The target was the nucleoid-associated protein A2004_03590 from Spirochaetota, represented by this sequence: MNSIMKMLKDPQAFARQAAEMQQKVASVTAKGSAGGGMVCVTINGAMEMLAVEIAPEVVDPQDVVILQDLVRAAYNDASSKIKQALQGEVAKSAGLGGMNPFGDGSGLGT

The starting design was a minibinder of 76 residues: SPLLDRLQGMSDEELMEAFREELSSLLERADSMSDEEPNQELFQKFLVFHVASPGDPGMVDGMARVAEEVAAAANS

Modelled complex:
């Protein structure tokens, strides 16, 4: 029985490997910005928003729409960057045979 | 990645069917591969499918269900 069949016949081991991959993807982060840096959003590879940073200069109760637009734009910028970072991890894993796509730890900070 | 490109925009059901196809193909090829290559290719496919639909909470459970189905079919 080859190693792949052993993995498939052990549903807990398979689920653990899939969950570990999901956690590694979630460990990737990216920061997006809008309005010349007045709003920044940090997300992870699971698309979870980890932080929102808002400059006080953009906070105006008489014009909430501009802040809403900037937060959305910063998230979309972060989303683009995280997808690009994850595509880089896919390319690295192809070069490494998939064993350690996050092995050096430095490629995730870009 | 040609696989990643193909997966863009797929629904969850389409992704699980694509995963089934990839896993079945890997099983058919596994006996002609070196000892570690099948698990390495499986690991690469995990990454590609997670990147294709980031933040999908059903990805792990869906892939595990498909893997159980493929393994059961290979044993019968």
């Amino acid at each position: 029985m080859n190693s792949i069949m052993k993995m498939l016949k052990d549903p807990q081991a398979f689920a653990r490997q899939a969950a570990e991959m999901q956690q590694k993807v979630a460990s990737v982060t990216a920061k997006g910005s809008a309005g010349g840096g007045m709003v920044c959003v940090t997300i992870n590879g699971a698309m979870e928003m980890l932080a929102v940073e808002i400059a006080p200069e953009v906070v105006d109760p008489q014009d909430v729409v501009i802040l809403q637009d900037l937060v959305r734009a910063a998230y979309n910028d972060a989303s683009s960057k995280i997808k690009q970072a994850l595509q880089g991890e896919v390319a690295k894993s192809a070069g490494l045979g998939g064993m350690n796509p996050f092995g050096d730890g430095s490629g995730l900070g870009t | 990645s040609p696989l990643l490109d193909r997966l863009q925009g797929m629904s969850d059901e389409e992704l699980m069917e694509a995963f089934r196809e990839e896993l079945s193909s890997l099983l058919e090829r596994a006996d002609s591969m070196s000892d570690e290559e099948p698990n390495q290719e499986l690991f690469q496919k995990f990454l590609v499918f997670h990147v294709a639909s980031p933040g999908d909470p059903g990805m792990v459970d869906g892939m595990a269900r498909v893997a159980e189905e493929v393994a059961a079919a290979a044993n019968s």

The site was largely helical and hydrophobic. The binder's second helix lay against target Ile4, Met5, Leu8 and Phe14. Its third ran from target Ser3 past Phe14, Ala18 and Met21 to Leu86 and Val90, and its fourth followed the target from Gln22 back to Leu8.

All structures and binding effects described here were predicted by computation, and none was measured. Each variant was built on the best design so far, called the template, and compared with it.

We begin in the binder's third helix, where valine in place of Leu47 ranked far worse. The leucine had rested against target Met21, Glu89 and Val90, bridging two helical stretches. With valine, the calculation could not place the binder reliably, so there were no new contacts to examine. Valine is shorter and less suited to a helix, and it may have been unable to span that gap.

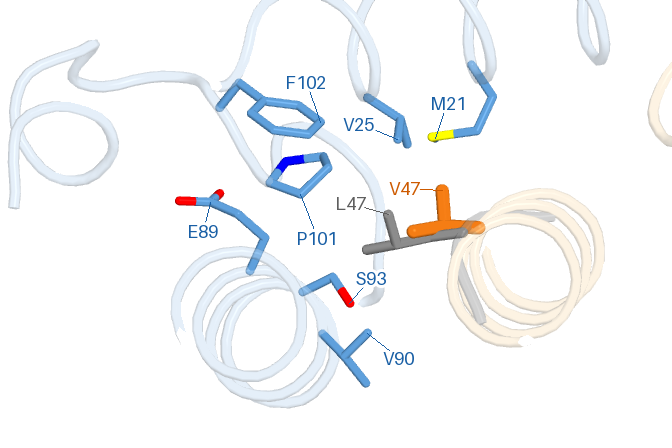
Valine (orange) in place of binder Leu47 (gray), overlaid on the template's pose, with target residues including Met21, Glu89 and Val90 in blue. Throughout, dashed lines are the polar contacts of just the one model drawn; the description keeps to bonds found in a majority of the models.

One turn along, tryptophan in place of the binder's His50 brought a large predicted loss. The histidine had sat against target Met21 and Gln22, whereas the variant yielded no trustworthy arrangement of the complex. Perhaps the double ring needed more room than this spot offered.

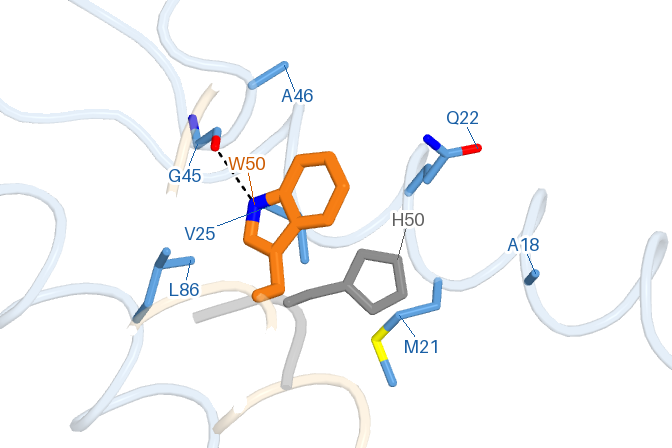
Tryptophan in place of binder His50, with target Ala18, Met21, Gln22 and Val25.

In the binder's fourth helix, asparagine in place of Glu68 was disfavored by the calculation. Neither side chain touched the target consistently. Farther off, binder Phe46 lost contact with target Gln17, and binder His50 with target Met21. The change removed a negative charge and introduced a poorer helix former, but the local contacts did not explain the result.

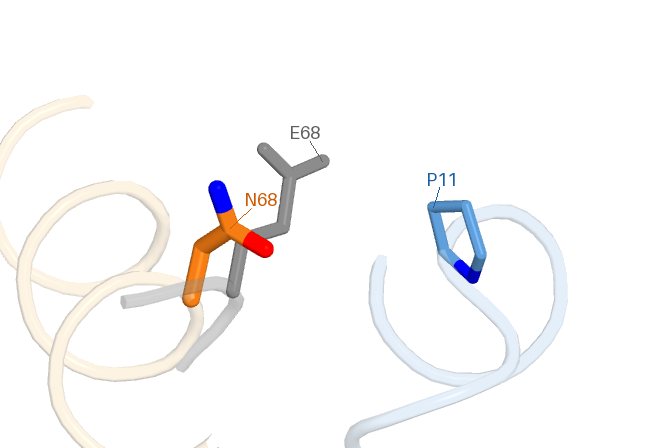
Asparagine in place of binder Glu68, with target Pro11.

With tyrosine in place of the binder's Ala67, predicted affinity was lower. The alanine had touched only target Phe14. The tyrosine kept that contact, reached target Met7 and Leu8, and hydrogen-bonded to their backbones. Although more hydrogen bonds formed elsewhere, binder Leu23, Leu27 and Asp31 parted from target Leu8, Met5 and Asn2, respectively. Accommodating the ring may have cost more than its new contacts were worth.

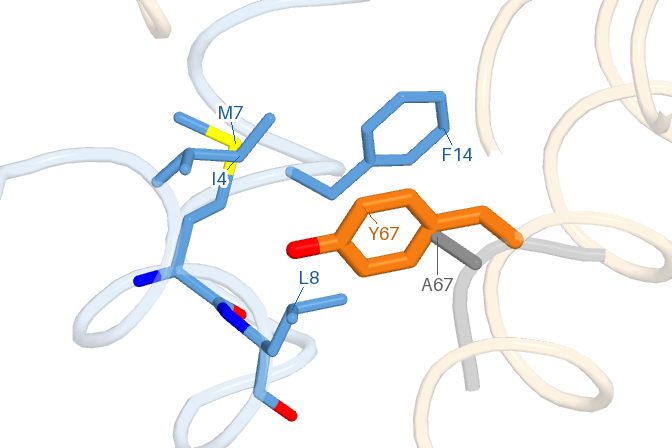
Tyrosine in place of binder Ala67, with target Met7, Leu8 and Phe14.

Near the start of the binder's third helix, tyrosine in place of Pro38 ranked worse. Both residues lay against target Ile4, but the binder shifted its position. It picked up contacts with target Gln87 and Val25, while its Leu23, Leu26 and Leu27 came away from target Leu8, Ile4 and Met5. The bulky ring seemed to unsettle the second helix without gaining a partner of its own.

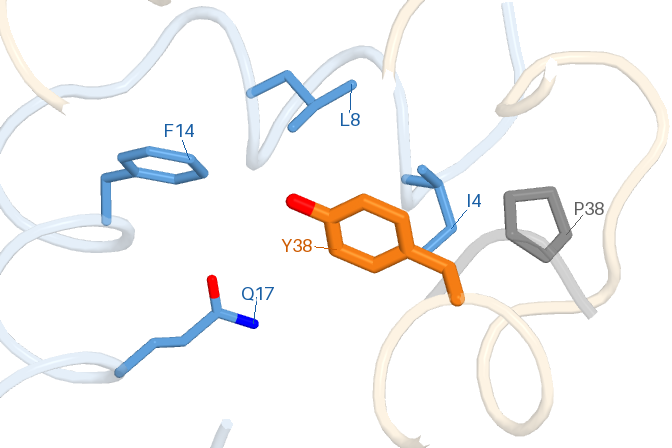
Tyrosine in place of binder Pro38, with target Ile4, Leu8, Phe14 and Gln17.

The modelled interface deteriorated sharply with tyrosine in place of the binder's Phe46. The phenylalanine had nestled among target Phe14, Gln17, Ala18 and Met21, and the tyrosine retained only the last two. These side chains differ by a single hydroxyl group, which adds length and is costly to bury without a partner. Either effect could have mattered on this mostly nonpolar patch.

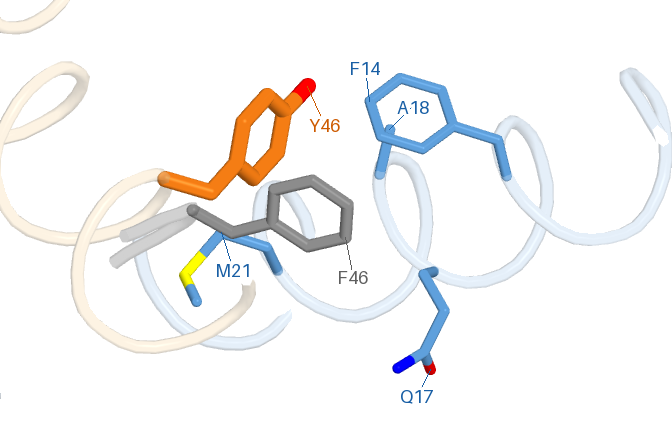
Tyrosine in place of binder Phe46, with target Phe14, Gln17, Ala18 and Met21.

Glutamine in place of the binder's Pro38 ranked better. Where proline had simply touched target Ile4, glutamine lay against both Ser3 and Ile4 and hydrogen-bonded to their backbones. Binder Leu42 also reached target Met7, and binder Val70 met target Leu8. Backbone groups at the start of a helix often lack partners, and a flexible amide plausibly served them as neither proline nor tyrosine had. This variant became the template.

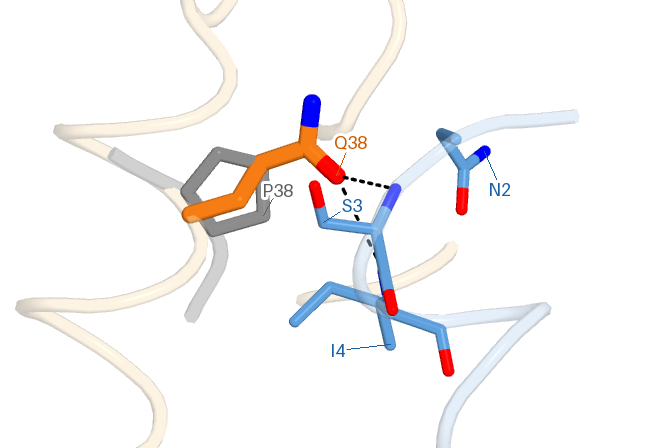
Glutamine in place of binder Pro38, with target Asn2, Ser3 and Ile4.

Tryptophan in place of Val60, in the binder's fourth helix, gave a predicted loss. The valine had fitted against target Ala15, Ala18, Ala19 and Gln22. The tryptophan traded Ala15 and Ala19 for target Met21, and binder His50 lost a hydrogen bond to the backbone of target Ala18. An alanine-rich surface lets helices approach closely, which probably suited the compact side chain.

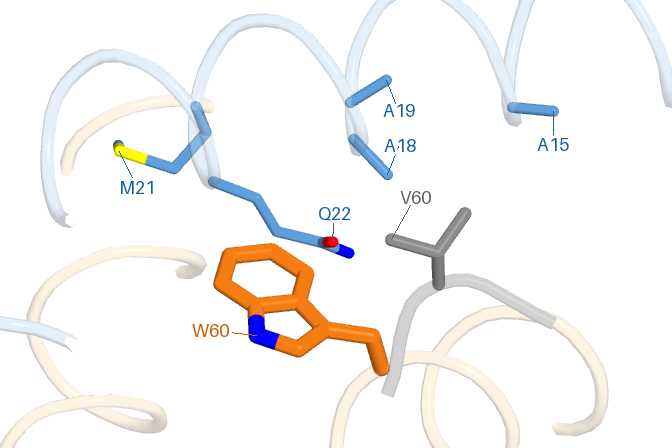
Tryptophan in place of binder Val60, with target Ala15, Ala18, Ala19, Met21 and Gln22.

The calculation strongly disfavored tryptophan in place of the binder's Phe46. The larger ring still touched target Phe14, Ala18 and Met21, but no longer Gln17. Binder Phe19 and Leu42 separated from target Phe14 and Ile4, and the hydrogen bond from binder His50 disappeared. Together with the tyrosine result, this suggested little room for anything larger than phenylalanine.

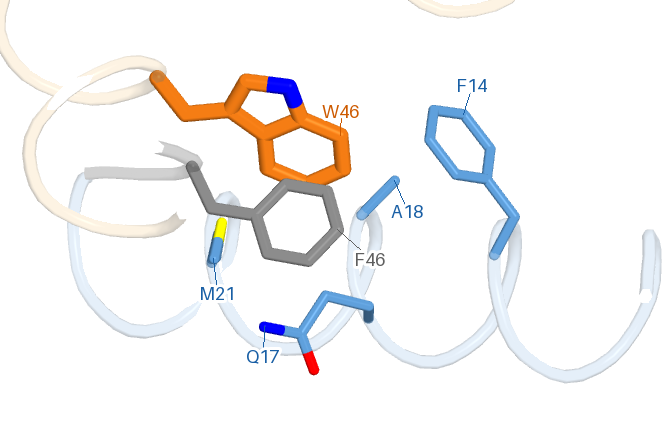
Tryptophan in place of binder Phe46, with target Phe14, Gln17, Ala18 and Met21.

With isoleucine in place of the binder's Ala71, predicted affinity was much lower. The alanine had met only target Leu8, and the isoleucine added Met5 and Lys9. Yet binder Phe19, Leu42 and Phe46 lost their respective contacts with target Phe14, Ile4 and Ala18. The branched side chain may have acted as a wedge at the edge of the site, loosening its middle.

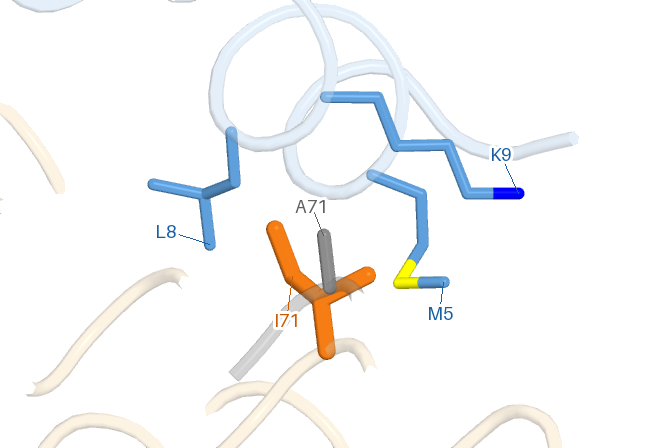
Isoleucine in place of binder Ala71, with target Met5, Leu8 and Lys9.

A binder carrying both lysine in place of Phe46 and tyrosine in place of His50 ranked worse. The lysine stayed against target Phe14 and Gln17 and hydrogen-bonded to the latter, but gave up Ala18 and Met21. The tyrosine kept target Met21 and Gln22 and reached Val25, without histidine's bond to the Ala18 backbone. Both positions had let go of target Ala18, though their shares of the loss could not be separated.

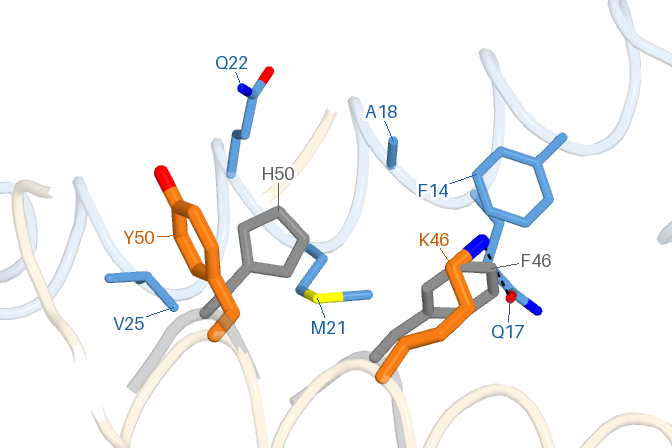
Lysine in place of binder Phe46 and tyrosine in place of His50, with target Phe14, Gln17, Ala18, Met21, Gln22 and Val25.

Valine in place of the binder's Leu4, together with alanine in place of its Asp35, produced a predicted loss. The valine preserved leucine's contact with target Val90 and added Gln87. The alanine only grazed target Ser3, to which the aspartate had hydrogen-bonded. That missing bond was a plausible cause, but neither change was tested alone.

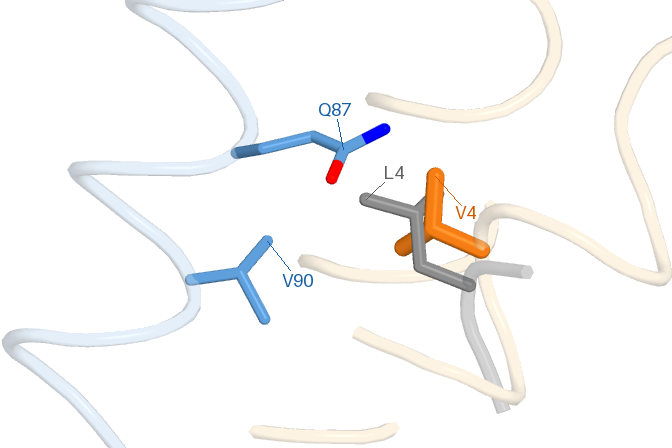
Valine in place of binder Leu4, with target Gln87 and Val90.

Methionine in place of the binder's Asn39, together with lysine in place of its Ala64, produced a predicted gain. In the template, both old residues had only brushed the target. The methionine now lay along target Ser3 and Met7, and the lysine against target Pro11 and Ala15. Longer side chains may have covered nonpolar surface more fully, in lysine's case through its hydrocarbon stem. Neither change could be credited alone, and both entered the template beside Gln38.

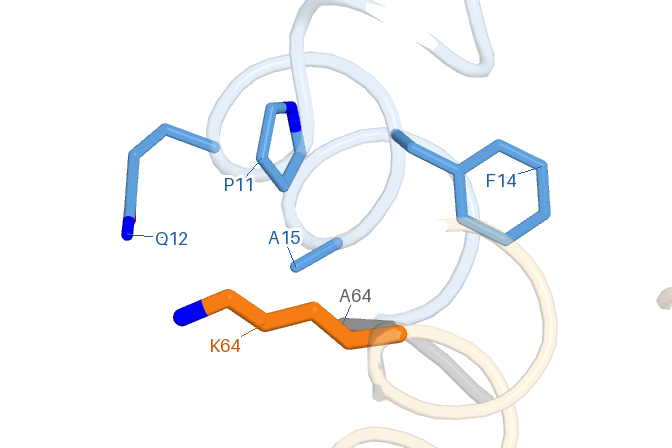
Lysine in place of binder Ala64, with target Pro11, Gln12, Phe14 and Ala15.

With asparagine in place of the binder's Phe43, the modelled interface improved. The phenylalanine had leaned on target Gln17, whereas the asparagine hydrogen-bonded to it and also touched target Met21. Elsewhere, binder Leu23 gained target Phe14, while binder Met39 left target Ser3. An amide can both donate and accept hydrogen bonds, which likely made it a better partner for glutamine. The change was carried into the template.

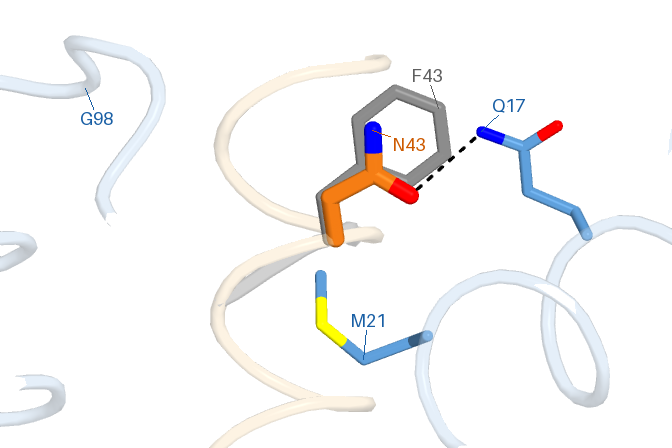
Asparagine in place of binder Phe43, with target Gln17, Met21 and Gly98.

Leucine in place of the binder's Lys64 left predicted affinity about the same. The leucine kept target Pro11 and exchanged Ala15 for Phe14, while binder Leu23 and Leu42 lost touch with that same ring. The even result suggested that a positive charge was not essential here. The template kept its lysine.

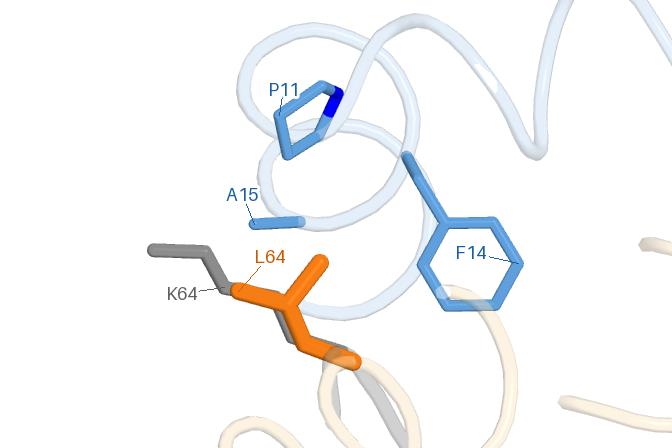
Leucine in place of binder Lys64, with target Pro11, Phe14 and Ala15.

A binder with methionine in place of Gln40 and leucine in place of Phe46 ranked about level with the template. The glutamine had touched target Gly98, while the methionine found no lasting partner. The leucine held target Gln17, Ala18 and Met21 but not Phe14, which binder Met63 now reached. A smaller hydrophobic residue thus seemed tolerable at position 46, at least in this pairing. Neither change was kept.

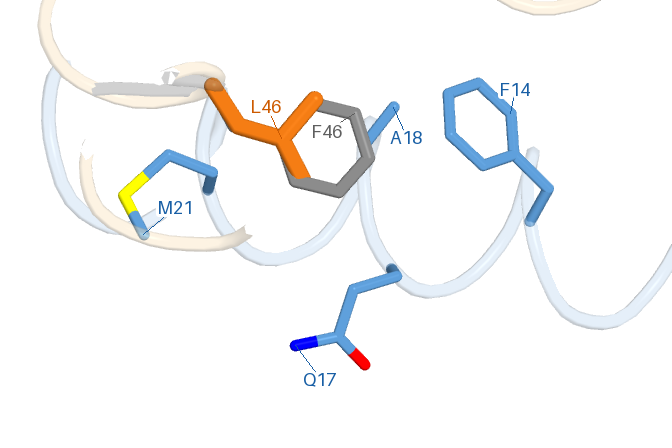
Leucine in place of binder Phe46, with target Phe14, Gln17, Ala18 and Met21.

Valine in place of the binder's Phe46, combined with leucine in place of its Val70, was neither favored nor disfavored by the calculation. The new valine retained target Phe14, Ala18 and Met21 but not Gln17, and position 70 stayed against target Leu8. Reducing the size of residue 46 again appeared acceptable, although the two changes could have offset each other. The template stayed as it was.

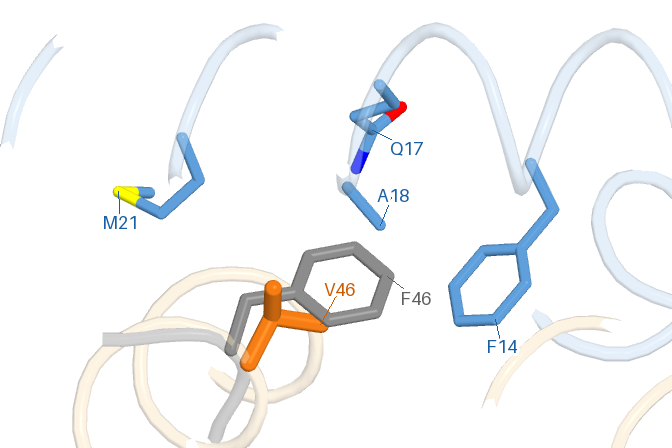
Valine in place of binder Phe46, with target Phe14, Gln17, Ala18 and Met21.

The best design overall carried glutamine in place of Pro38, methionine in place of Asn39, asparagine in place of Phe43 and lysine in place of Ala64. It ranked far better than the start, and its interface was predicted with confidence.

Its sequence was: SPLLDRLQGMSDEELMEAFREELSSLLERADSMSDEEQMQELNQKFLVFHVASPGDPGMVDGMKRVAEEVAAAANS

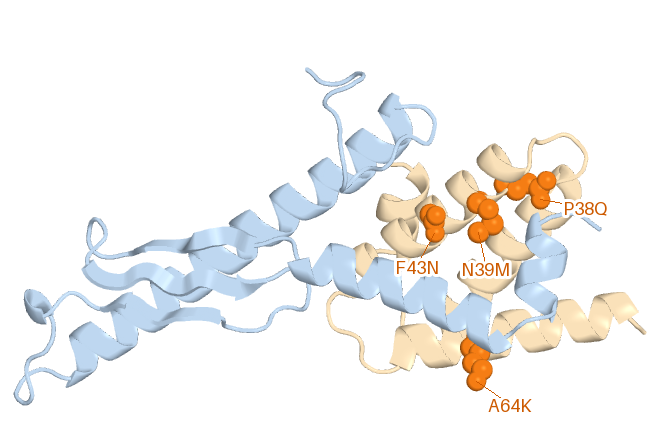
The whole final complex, with the target in pale blue, the binder in pale orange and the side chains that differ from the start as orange spheres.

So what did this target want from a binder? The predictions favored a closely fitted hydrophobic center, carried by the binder's third helix. Position 46, facing target Phe14, Ala18 and Met21, called for a nonpolar side chain no larger than phenylalanine, with leucine and valine tolerated in paired changes. Binder position 47 did much better with leucine than with valine, and histidine was the best residue tried at 50.

Around that center, the calculation favored amides with specific partners: glutamine at binder position 38 for the backbone of target Ser3 and Ile4, and asparagine at 43 for target Gln17. Methionine at binder position 39 and lysine at 64 were favored as a pair, with leucine serving about as well at 64. Binder Glu68 was worth keeping, as was Asp35 on less direct evidence.

Above all, the predictions argued against extra bulk where the helices already met: tyrosine at binder positions 38, 46 or 67, tryptophan at 46, 50 or 60, and isoleucine at 71. They favored keeping the binder's Val60, Ala67 and Ala71 small, since larger residues there made new contacts of their own while established ones were lost elsewhere.